Minibinder design against the Excalibur calcium-binding domain-containing protein of Rhodovulum sulfidophilum

This site posed a problem of mixed chemistry. Nonpolar side chains from several helices lay among charged residues, serines and loops rich in glycine and proline. A binder had to cover the oily surface without leaving nearby polar groups short of partners. The target was the Excalibur calcium-binding domain-containing protein from Rhodovulum sulfidophilum, possibly a single domain of it, and the binder was a 65-residue miniprotein with two helices.

Target sequence: MRHRAILLACLFAAACAPATPPAPNHAPLTLAYAEADSEKLWELQATTTDSLQLLMVEAELGSRGQFASGDRYLGSRSRSSVGAYRYARSEPSLNDRNCADFPSSASVQRFFLSAGGPGFDPHGLDRDGDGNACEWGTNLREIYATRTPPVRVAPRVESRCYVGPRGGTYTITASGYKDYDGC

Starting binder sequence: QPSIEELFRRERAFDRKMGRRNRSFERRLRRALASGKITREQAKERRRRFHRRMMEENEAFNASQ

Computed backbone of the complex, before any changes:
């Protein structure tokens, strides 16, 4: 009873708890947008020509629980990147974060970007190299599906690969955005 | 308090610097592996140390904004 019962109780308790990383992704990551008004963020989401800014702005809005504002919605300008390989991935070397450690797909995307994504993925949070960590890309597809009927994706303007500032590769979409999914 | 435009300019400049460092590191690591000067296990440890330094710099940058 003494040793076996204690061990069994510990095993069951351990089975109920996920791997215990250090405190989740709360390093003082002062993202450019953490203090910005949501109205400003939605304006940037609609107008920016910079794919890094679009990624950061959408992750911040999603972390606030703001998936749409009027006719604007997360993924409306970035959905073509979902599932498209754009960023060369080396073996991840930091194993102290995984997708299950985050309370939402928006929170993991914000952490991923603040940690140097989309081009830098030391934790392996974007294994298909599309610039969307974990379930974030699935979330963007779901938002799109609820706001429009299924339609064909617009054709790409060019398939030539380019290299982004953090070493990620991309193509240019028909709408003129960097699509880190094309390489 | 700096403007959102200034905060983004700082982020982009930092991103460019870190991107150059990462590409240079991976190129050197790949060459060392290909030449046989290091093993796969040694490459994993070098990458782990480099990634930790990159994360520390990234956290310090974010904290300074």
């Amino acid at each position: 009873m003494r040793h076996r019962a204690i061990l069994l109780a510990c095993l069951f308790a351990a089975a109920c708890a996920p791997a215990t990383p250090p405190a989740p992704n709360h390093a003082p990551l002062t993202l450019a947008y953490a203090e910005a008004d949501s109205e400003k963020l939605w304006e940037l989401q609609a107008t920016t020509t910079d794919s890094l800014q679009l990624l950061m702005v959408e992750a911040e809005l999603g972390s606030r629980g703001q998936f749409a504002s009027g006719d604007r919605y997360l993924g409306s300008r970035s959905r073509s990147s979902v599932g498209a390989y754009r960023y060369a991935r080396s073996e991840p070397s930091l194993n102290d974060r995984n997708c299950a450690d985050f309370p939402s797909s928006a929170s993991v995307q914000r952490f991923f970007l603040s940690a140097g994504g989309p081009g830098f993925d030391p934790h392996g949070l974007d294994r298909d190299g599309d610039g969307n960590a974990c379930e974030w890309g699935t979330n963007l597809r779901e938002i799109y599906a609820t706001r429009t009927p299924p339609v064909r994706v617009a054709p790409r303007v060019e398939s030539r690969c380019y290299v982004g500032p953090r070493g990620g590769t991309y193509t240019i979409t028909a709408s003129g955005y960097k699509d880190y999914d094309g390489c | 308090q700096p403007s959102i435009e200034e905060l983004f300019r700082r982020e982009r400049a930092f991103d460019r610097k870190m991107g150059r460092r990462n590409r240079s590191f991976e190129r050197r690591l790949r060459r060392a592996l290909a030449s046989g000067k290091i093993t796969r296990e040694q490459a994993k440890e070098r990458r782990r140390r480099f990634h930790r330094r990159m994360m520390e710099e990234n956290e310090a940058f974010n904290a300074s904004q």

Nothing here was measured: the structures were computed, and each replacement's effect was inferred from the predicted complex.

At the start, the binder's first helix ran past target Y33, D50, L52, Q53 and M56, forming salt bridges from binder E5 to target K40 and from binder R12 to target D50. The second helix lay along target S93, L94, S114, A115, F120, P122 and H123. Each trial was made from, and compared with, the best design up to that point, called the reference.

1. E11F, D15Y and R21K, all in the first helix, greatly improved predicted binding. Binder E11 had rested against target M56, and binder D15 against target L52, so both had held an acid beside a nonpolar side chain. F11 instead packed against target A27, P28 and L29. Y15 lay on target G116 and hydrogen-bonded to the backbone of target L113 and S114, while binder M18 picked up target F120. Position 21 had no lasting contact as either arginine or lysine. Exchanging acids for aromatic rings probably suited this surface, although the trial could not divide the credit. All three replacements were carried forward in the new reference.

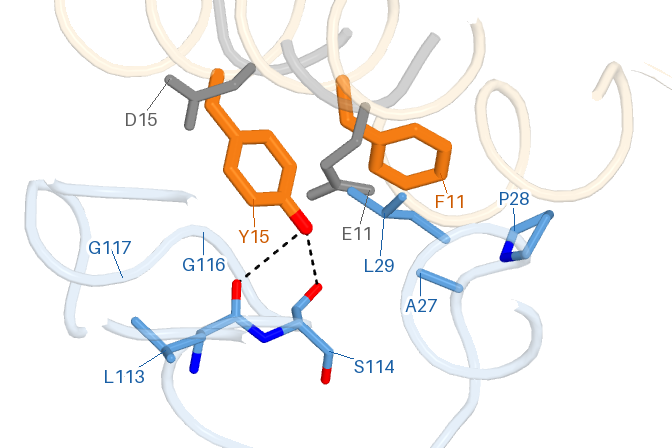
D15Y and E11F near target A27, P28, L29, L113, S114 and G116, with old side chains in gray, new ones in orange and target residues in blue. Each close-up shows one of several predicted models, with close polar atoms joined by dashes; the text counts only contacts that most of the models share.

2. F11E, which restored the original glutamate, sharply reduced predicted binding. The phenylalanine had covered target A27, P28 and L29, and without it the binder could not be placed reliably. This single replacement showed that the reference depended on F11, since Y15 and K21 did not hold the complex in its absence. A carboxylate is costly to strip of water and probably gained little from such nonpolar neighbours. F11 was kept.

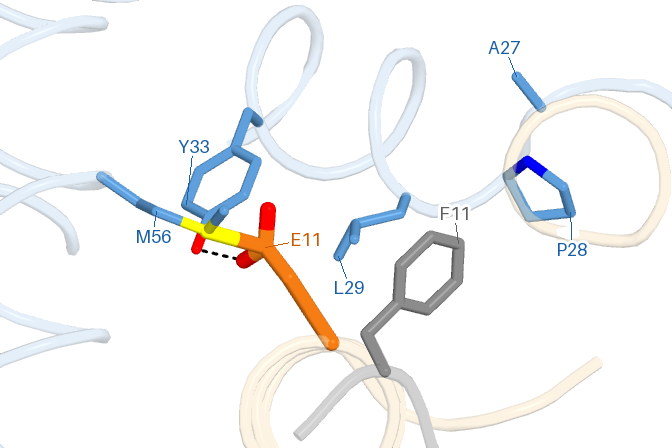
F11E with target A27, P28, L29, Y33 and M56.

3. With R47Y, in the second helix, the design underperformed the reference in silico by a wide margin. Binder R47 had leaned on target S93, whereas the tyrosine variant gave no dependable complex. A flexible, positively charged side chain may have suited this polar loop, which also held target E91, better than a rigid ring did. The one modest contact did not explain so large a loss, however. R47 stayed.

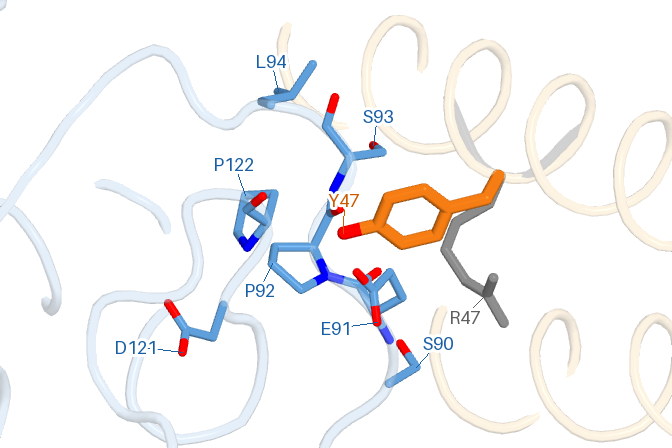
R47Y, with the variant laid onto the reference pose, near target E91, P92, S93 and L94.

4. L7M and N22M in the first helix, together with M55A in the second, left predicted binding much reduced. The binder shifted on the target. Position 7 moved from target P28 and L29 to A32, position 22 from target F120 to P21, and position 55 from target A115 to P22. Binder Y15 and H51 found new backbone partners at target N25 and T20, but Y15 left target G116, binder M18 left target F120, and binder E26 lost its hydrogen bond to target S90. The new contacts evidently did not make up for the old ones. No single cause could be identified, and none of the replacements was retained.

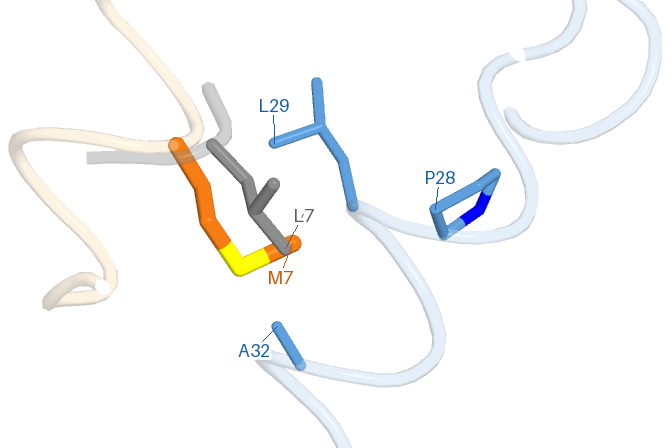
L7M, with the old binder laid onto the new pose, beside target P28, L29 and A32.

5. N62F, near the end of the second helix, left predicted binding essentially unchanged. The asparagine had touched target A27 and P28, and the ring touched target P28 and S114. Along the first helix, binder L7, F8 and F11 gained target A32, Y33 and L31 respectively, while binder I4 lost target A32, and binder L7 and F8 lost target L29. The larger side chain seemed to redistribute packing more than add to it. The reference kept N62.

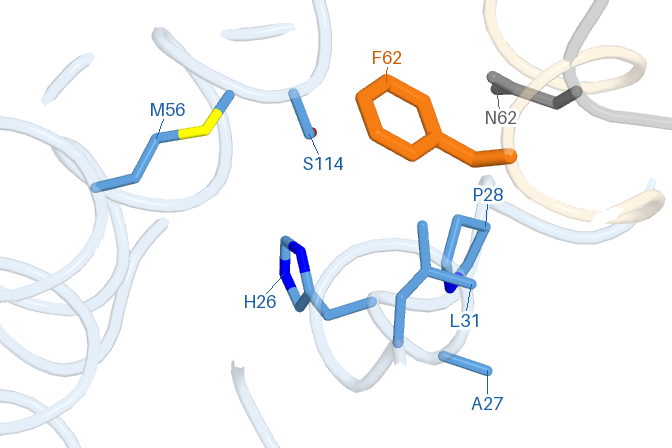
N62F among target A27, P28, L31 and S114.

6. The combination of F11V, N22S and R52P underperformed badly in silico. The binder adopted a different pose, in which V11 reached only target L29, and S22 met target P21 where N22 had met target F120. Binder R52 had only grazed target L94, and the proline made no lasting contact. Valine offered much less surface than phenylalanine, and proline, lacking a backbone NH, tends to disrupt a helix. Either could have contributed, as could the change at 22. The reference stood.

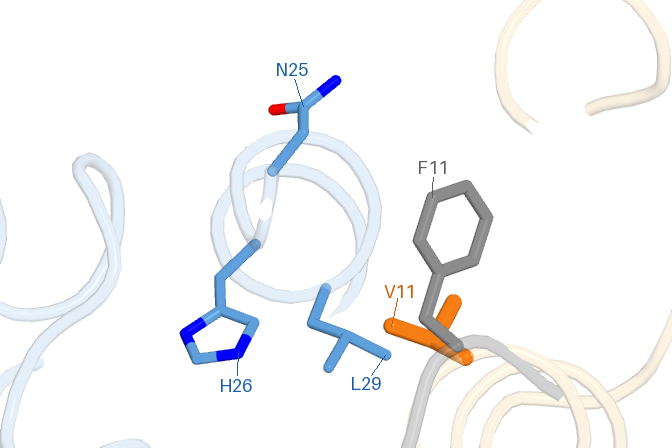
F11V, with the old binder laid onto the new pose, near target N25, H26 and L29.

7. L7G with F8M made no appreciable difference to predicted binding. Glycine gave up the leucine's packing against target P28 and L29. Binder F8 had contacted target L29, D50, L52 and Q53, and methionine kept L52 and Q53 while adding M56. Elsewhere, binder I4 gained target L44, Y15 gained target G119 and E26 packed against target S90, but binder M18 lost target F120. The leucine thus appeared dispensable, and a flexible nonpolar side chain seemed an adequate substitute at 8, though opposing effects might have cancelled. Neither replacement was adopted.

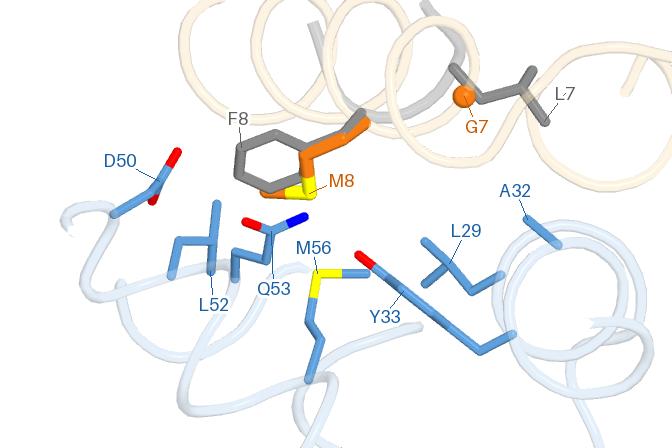
F8M and L7G with target L29, D50, L52, Q53 and M56.

8. Predicted binding was reduced by Y15F, R52E and Q65W together. Lacking the tyrosine hydroxyl, binder F15 packed against target L52, G117, P118 and G119, and the hydrogen bonds to the backbone of target L113 and S114 were gone. Position 52 still only brushed target L94, and the terminal tryptophan added target A32 to the glutamine's contact with target P28. Smaller contacts were gained and lost on both helices. The missing hydroxyl was a plausible cause, since exposed backbone favors a polar partner, but it was not tested alone. The set was discarded.

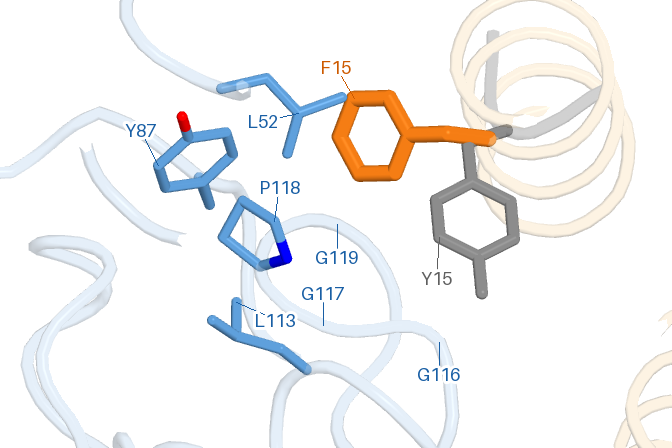
Y15F beside target L52, L113 and the loop from G116 to G119.

9. H51S, in the second helix, reduced predicted binding severely. Binder H51 had hydrogen-bonded to target S93 while packing against target S93, L94, F120 and P122. With serine there, no reliable binding arrangement emerged. Histidine offered both a flat ring for the nonpolar residues and nitrogen atoms for hydrogen bonding, and serine, though polar, was probably too short to do both jobs. H51 remained.

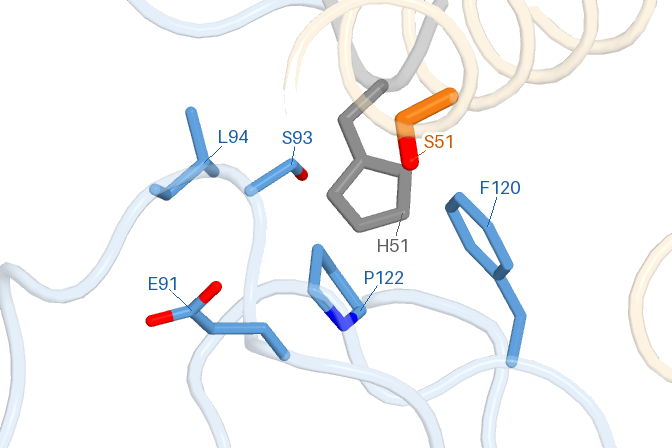
H51S with target S93, L94, F120 and P122.

10. A design carrying F8Y, H51R and M55F fell far below the reference in silico. It had no settled position on the target, so the new side chains' contacts could not be read. In the reference, binder F8 had packed against target L29, D50, L52 and Q53, binder M55 against target A115, and binder H51 between target S93 and F120. The loss agreed with the sensitivity of position 51 in trial 9, where arginine would likewise lack the compact ring. The added hydroxyl at 8 or the bulk at 55 could also have mattered. All three were dropped.

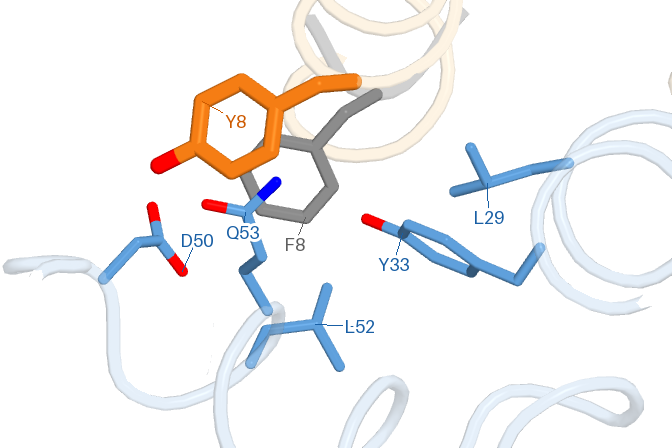
F8Y, with the variant laid onto the reference pose, near target L29, D50, L52 and Q53.

11. E5D, R47A and N62H together brought a large reduction in predicted binding. Binder E5 had formed a salt bridge with target K40, R47 had touched target S93, and N62 had touched target A27 and P28. The variant could not be positioned with any certainty. Aspartate might have been too short for the salt bridge, and position 62 had already accepted a ring in trial 5. Given trial 3, losing the arginine was a reasonable suspect, but an unconfirmed one. The reference was retained.

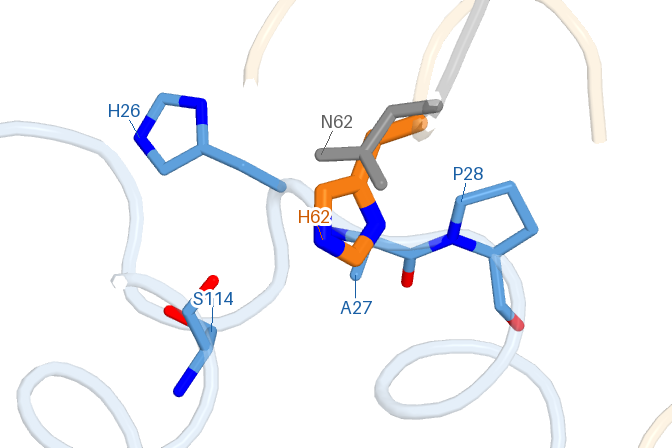
N62H, with the variant laid onto the reference pose, near target H26, A27, P28 and S114.

12. L7S, early in the first helix, improved predicted binding. The leucine had packed against target P28 and L29, whereas the serine sat against target T30 and hydrogen-bonded to it. Binder E26, R48 and M55 gained packing with target S90, S93 and H123 respectively, while binder F8 lost target L29 and N62 lost target A27. Smallness alone had brought no gain with glycine in trial 7, albeit alongside F8M, so the hydroxyl may have helped. S7 was carried forward in the new reference.

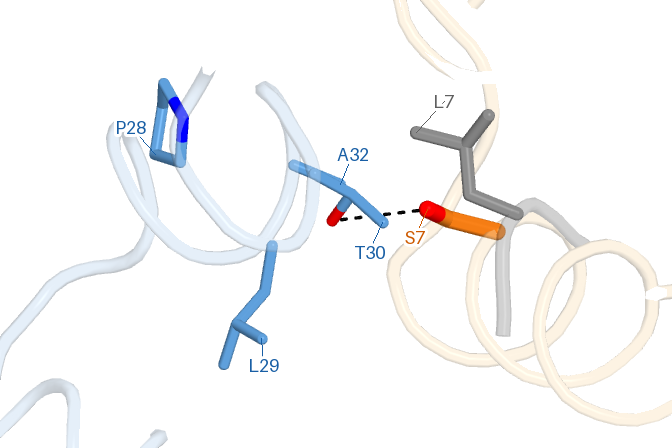
L7S beside target P28, L29, T30 and A32.

13. With F14D in the first helix and R52Q in the second, the design outperformed the reference in silico. Position 14 had no persistent target contact before or after, and position 52 went on merely skimming target L94. The gains came elsewhere, as binder F11 reached target T30 and binder R12 reached target L52. The replaced residues' own contacts did not explain the result. Removing an unused nonpolar ring or lowering the binder's positive charge might have helped indirectly. Both replacements joined the reference.

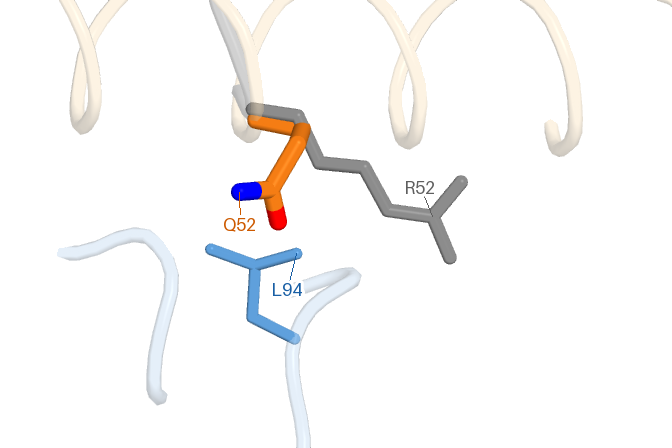
R52Q next to target L94.

14. Predicted binding was about the same after Q52L. Leucine at binder position 52 packed properly against target L94, which glutamine had hardly reached. Binder R47 gained target E91, and binder Q1 lost target L31. The new nonpolar contact was chemically well matched, but apparently too peripheral to matter much. Q52 was kept.

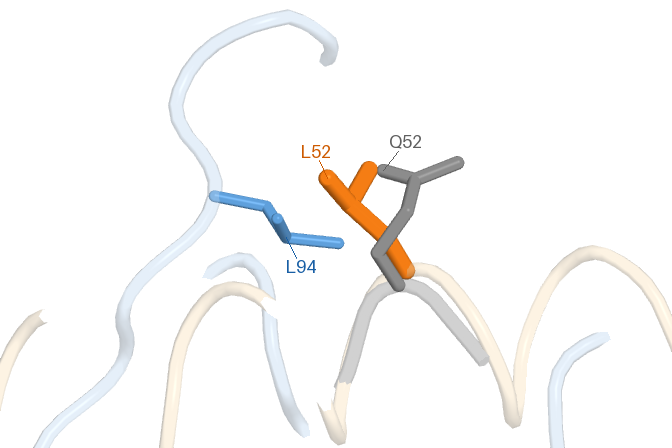
Q52L next to target L94.

15. P2R, R12Y and E26W underperformed heavily in silico. Binder P2, ahead of the first helix, had only just reached target A32. Binder R12 had formed a salt bridge with target D50 and packed against target L52, and binder E26 had hydrogen-bonded to target S90. The variant yielded no trustworthy complex. Tyrosine could not supply the charge for D50, and tryptophan was a poor substitute for a carboxylate accepting a hydrogen bond, so either loss could have been responsible. None of the three was kept.

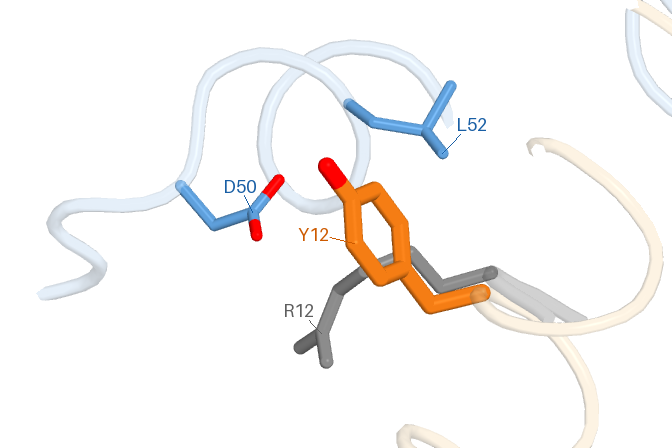
R12Y, with the variant laid onto the reference pose, near target D50 and L52.

16. F11L with N22A reduced predicted binding. Binder F11 had by then spanned target T30, L52, M56 and L113, of which leucine kept only M56. Alanine at 22 scarcely reached target F120, on which the asparagine had rested. Binder Y15 moved toward target M56 and the backbone of L113, giving up target P118 and G119, including its hydrogen bond to the latter. In line with trials 2 and 6, position 11 seemed to need a broad ring as well as nonpolar character, although N22A might have shared the blame. The reference stayed.

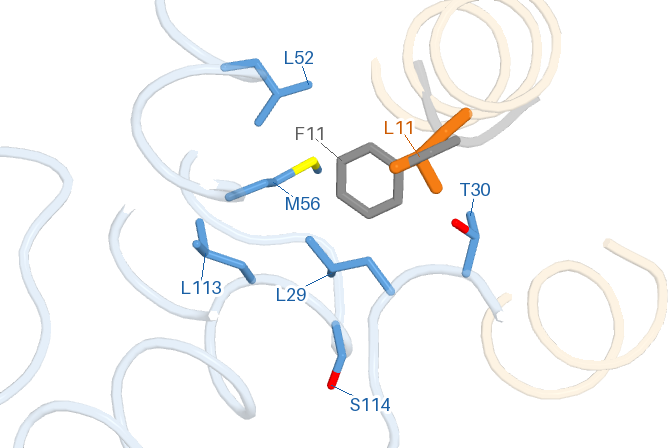
F11L with target T30, L52, M56 and L113.

The best design overall came from trial 13. It carried L7S, E11F, F14D, D15Y, R21K and R52Q, far outperformed the starting binder in silico, and had a confidently predicted interface.

Final binder sequence: QPSIEESFRRFRADYRKMGRKNRSFERRLRRALASGKITREQAKERRRRFHQRMMEENEAFNASQ

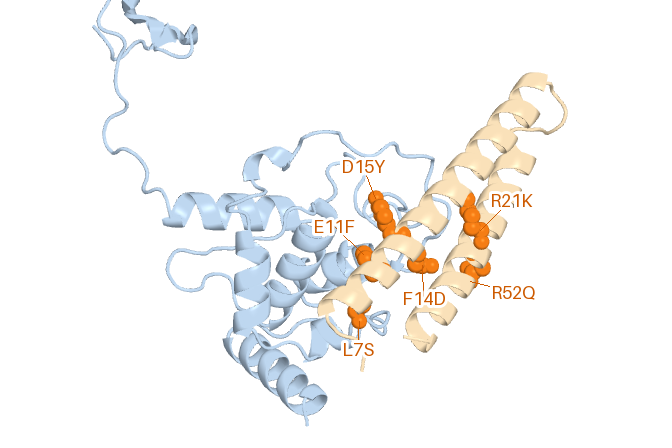
The whole final complex, with the target in pale blue, the binder in pale orange and side chains that differ from the start as orange spheres.

The predictions favored a first helix that laid large side chains over target L52, M56 and L113. Phenylalanine at binder position 11 had the firmest support, with F8 beside it, where methionine seemed tolerable. Tyrosine at 15 covered the target loop from G116 to G119 and hydrogen-bonded to its backbone, though its contribution was never isolated. On the second helix, the predictions favored histidine at 51, pairing with target S93 and packing against target L94, F120 and P122. Binder M18, N22, M54 and M55 completed the cover around target F120 and P122, and binder N58 and N62 bonded to the backbone of target S114.

Around this core, the favored design kept polar partners: binder R12 for target D50, binder E26 for target S90, and arginine at 47. Serine was preferred to leucine at 7, although its hydrogen bond was not among the final contacts. Extra nonpolar surface at 52 or 62 brought no predicted gain. The predictions argued most directly against an acid at 11, a small residue at 51 and tyrosine at 47. Less certainly, since they were tried only in combination, they disfavored smaller nonpolar residues at 11, loss of the hydroxyl at 15, aromatics at 12 and 26, and proline within a helix.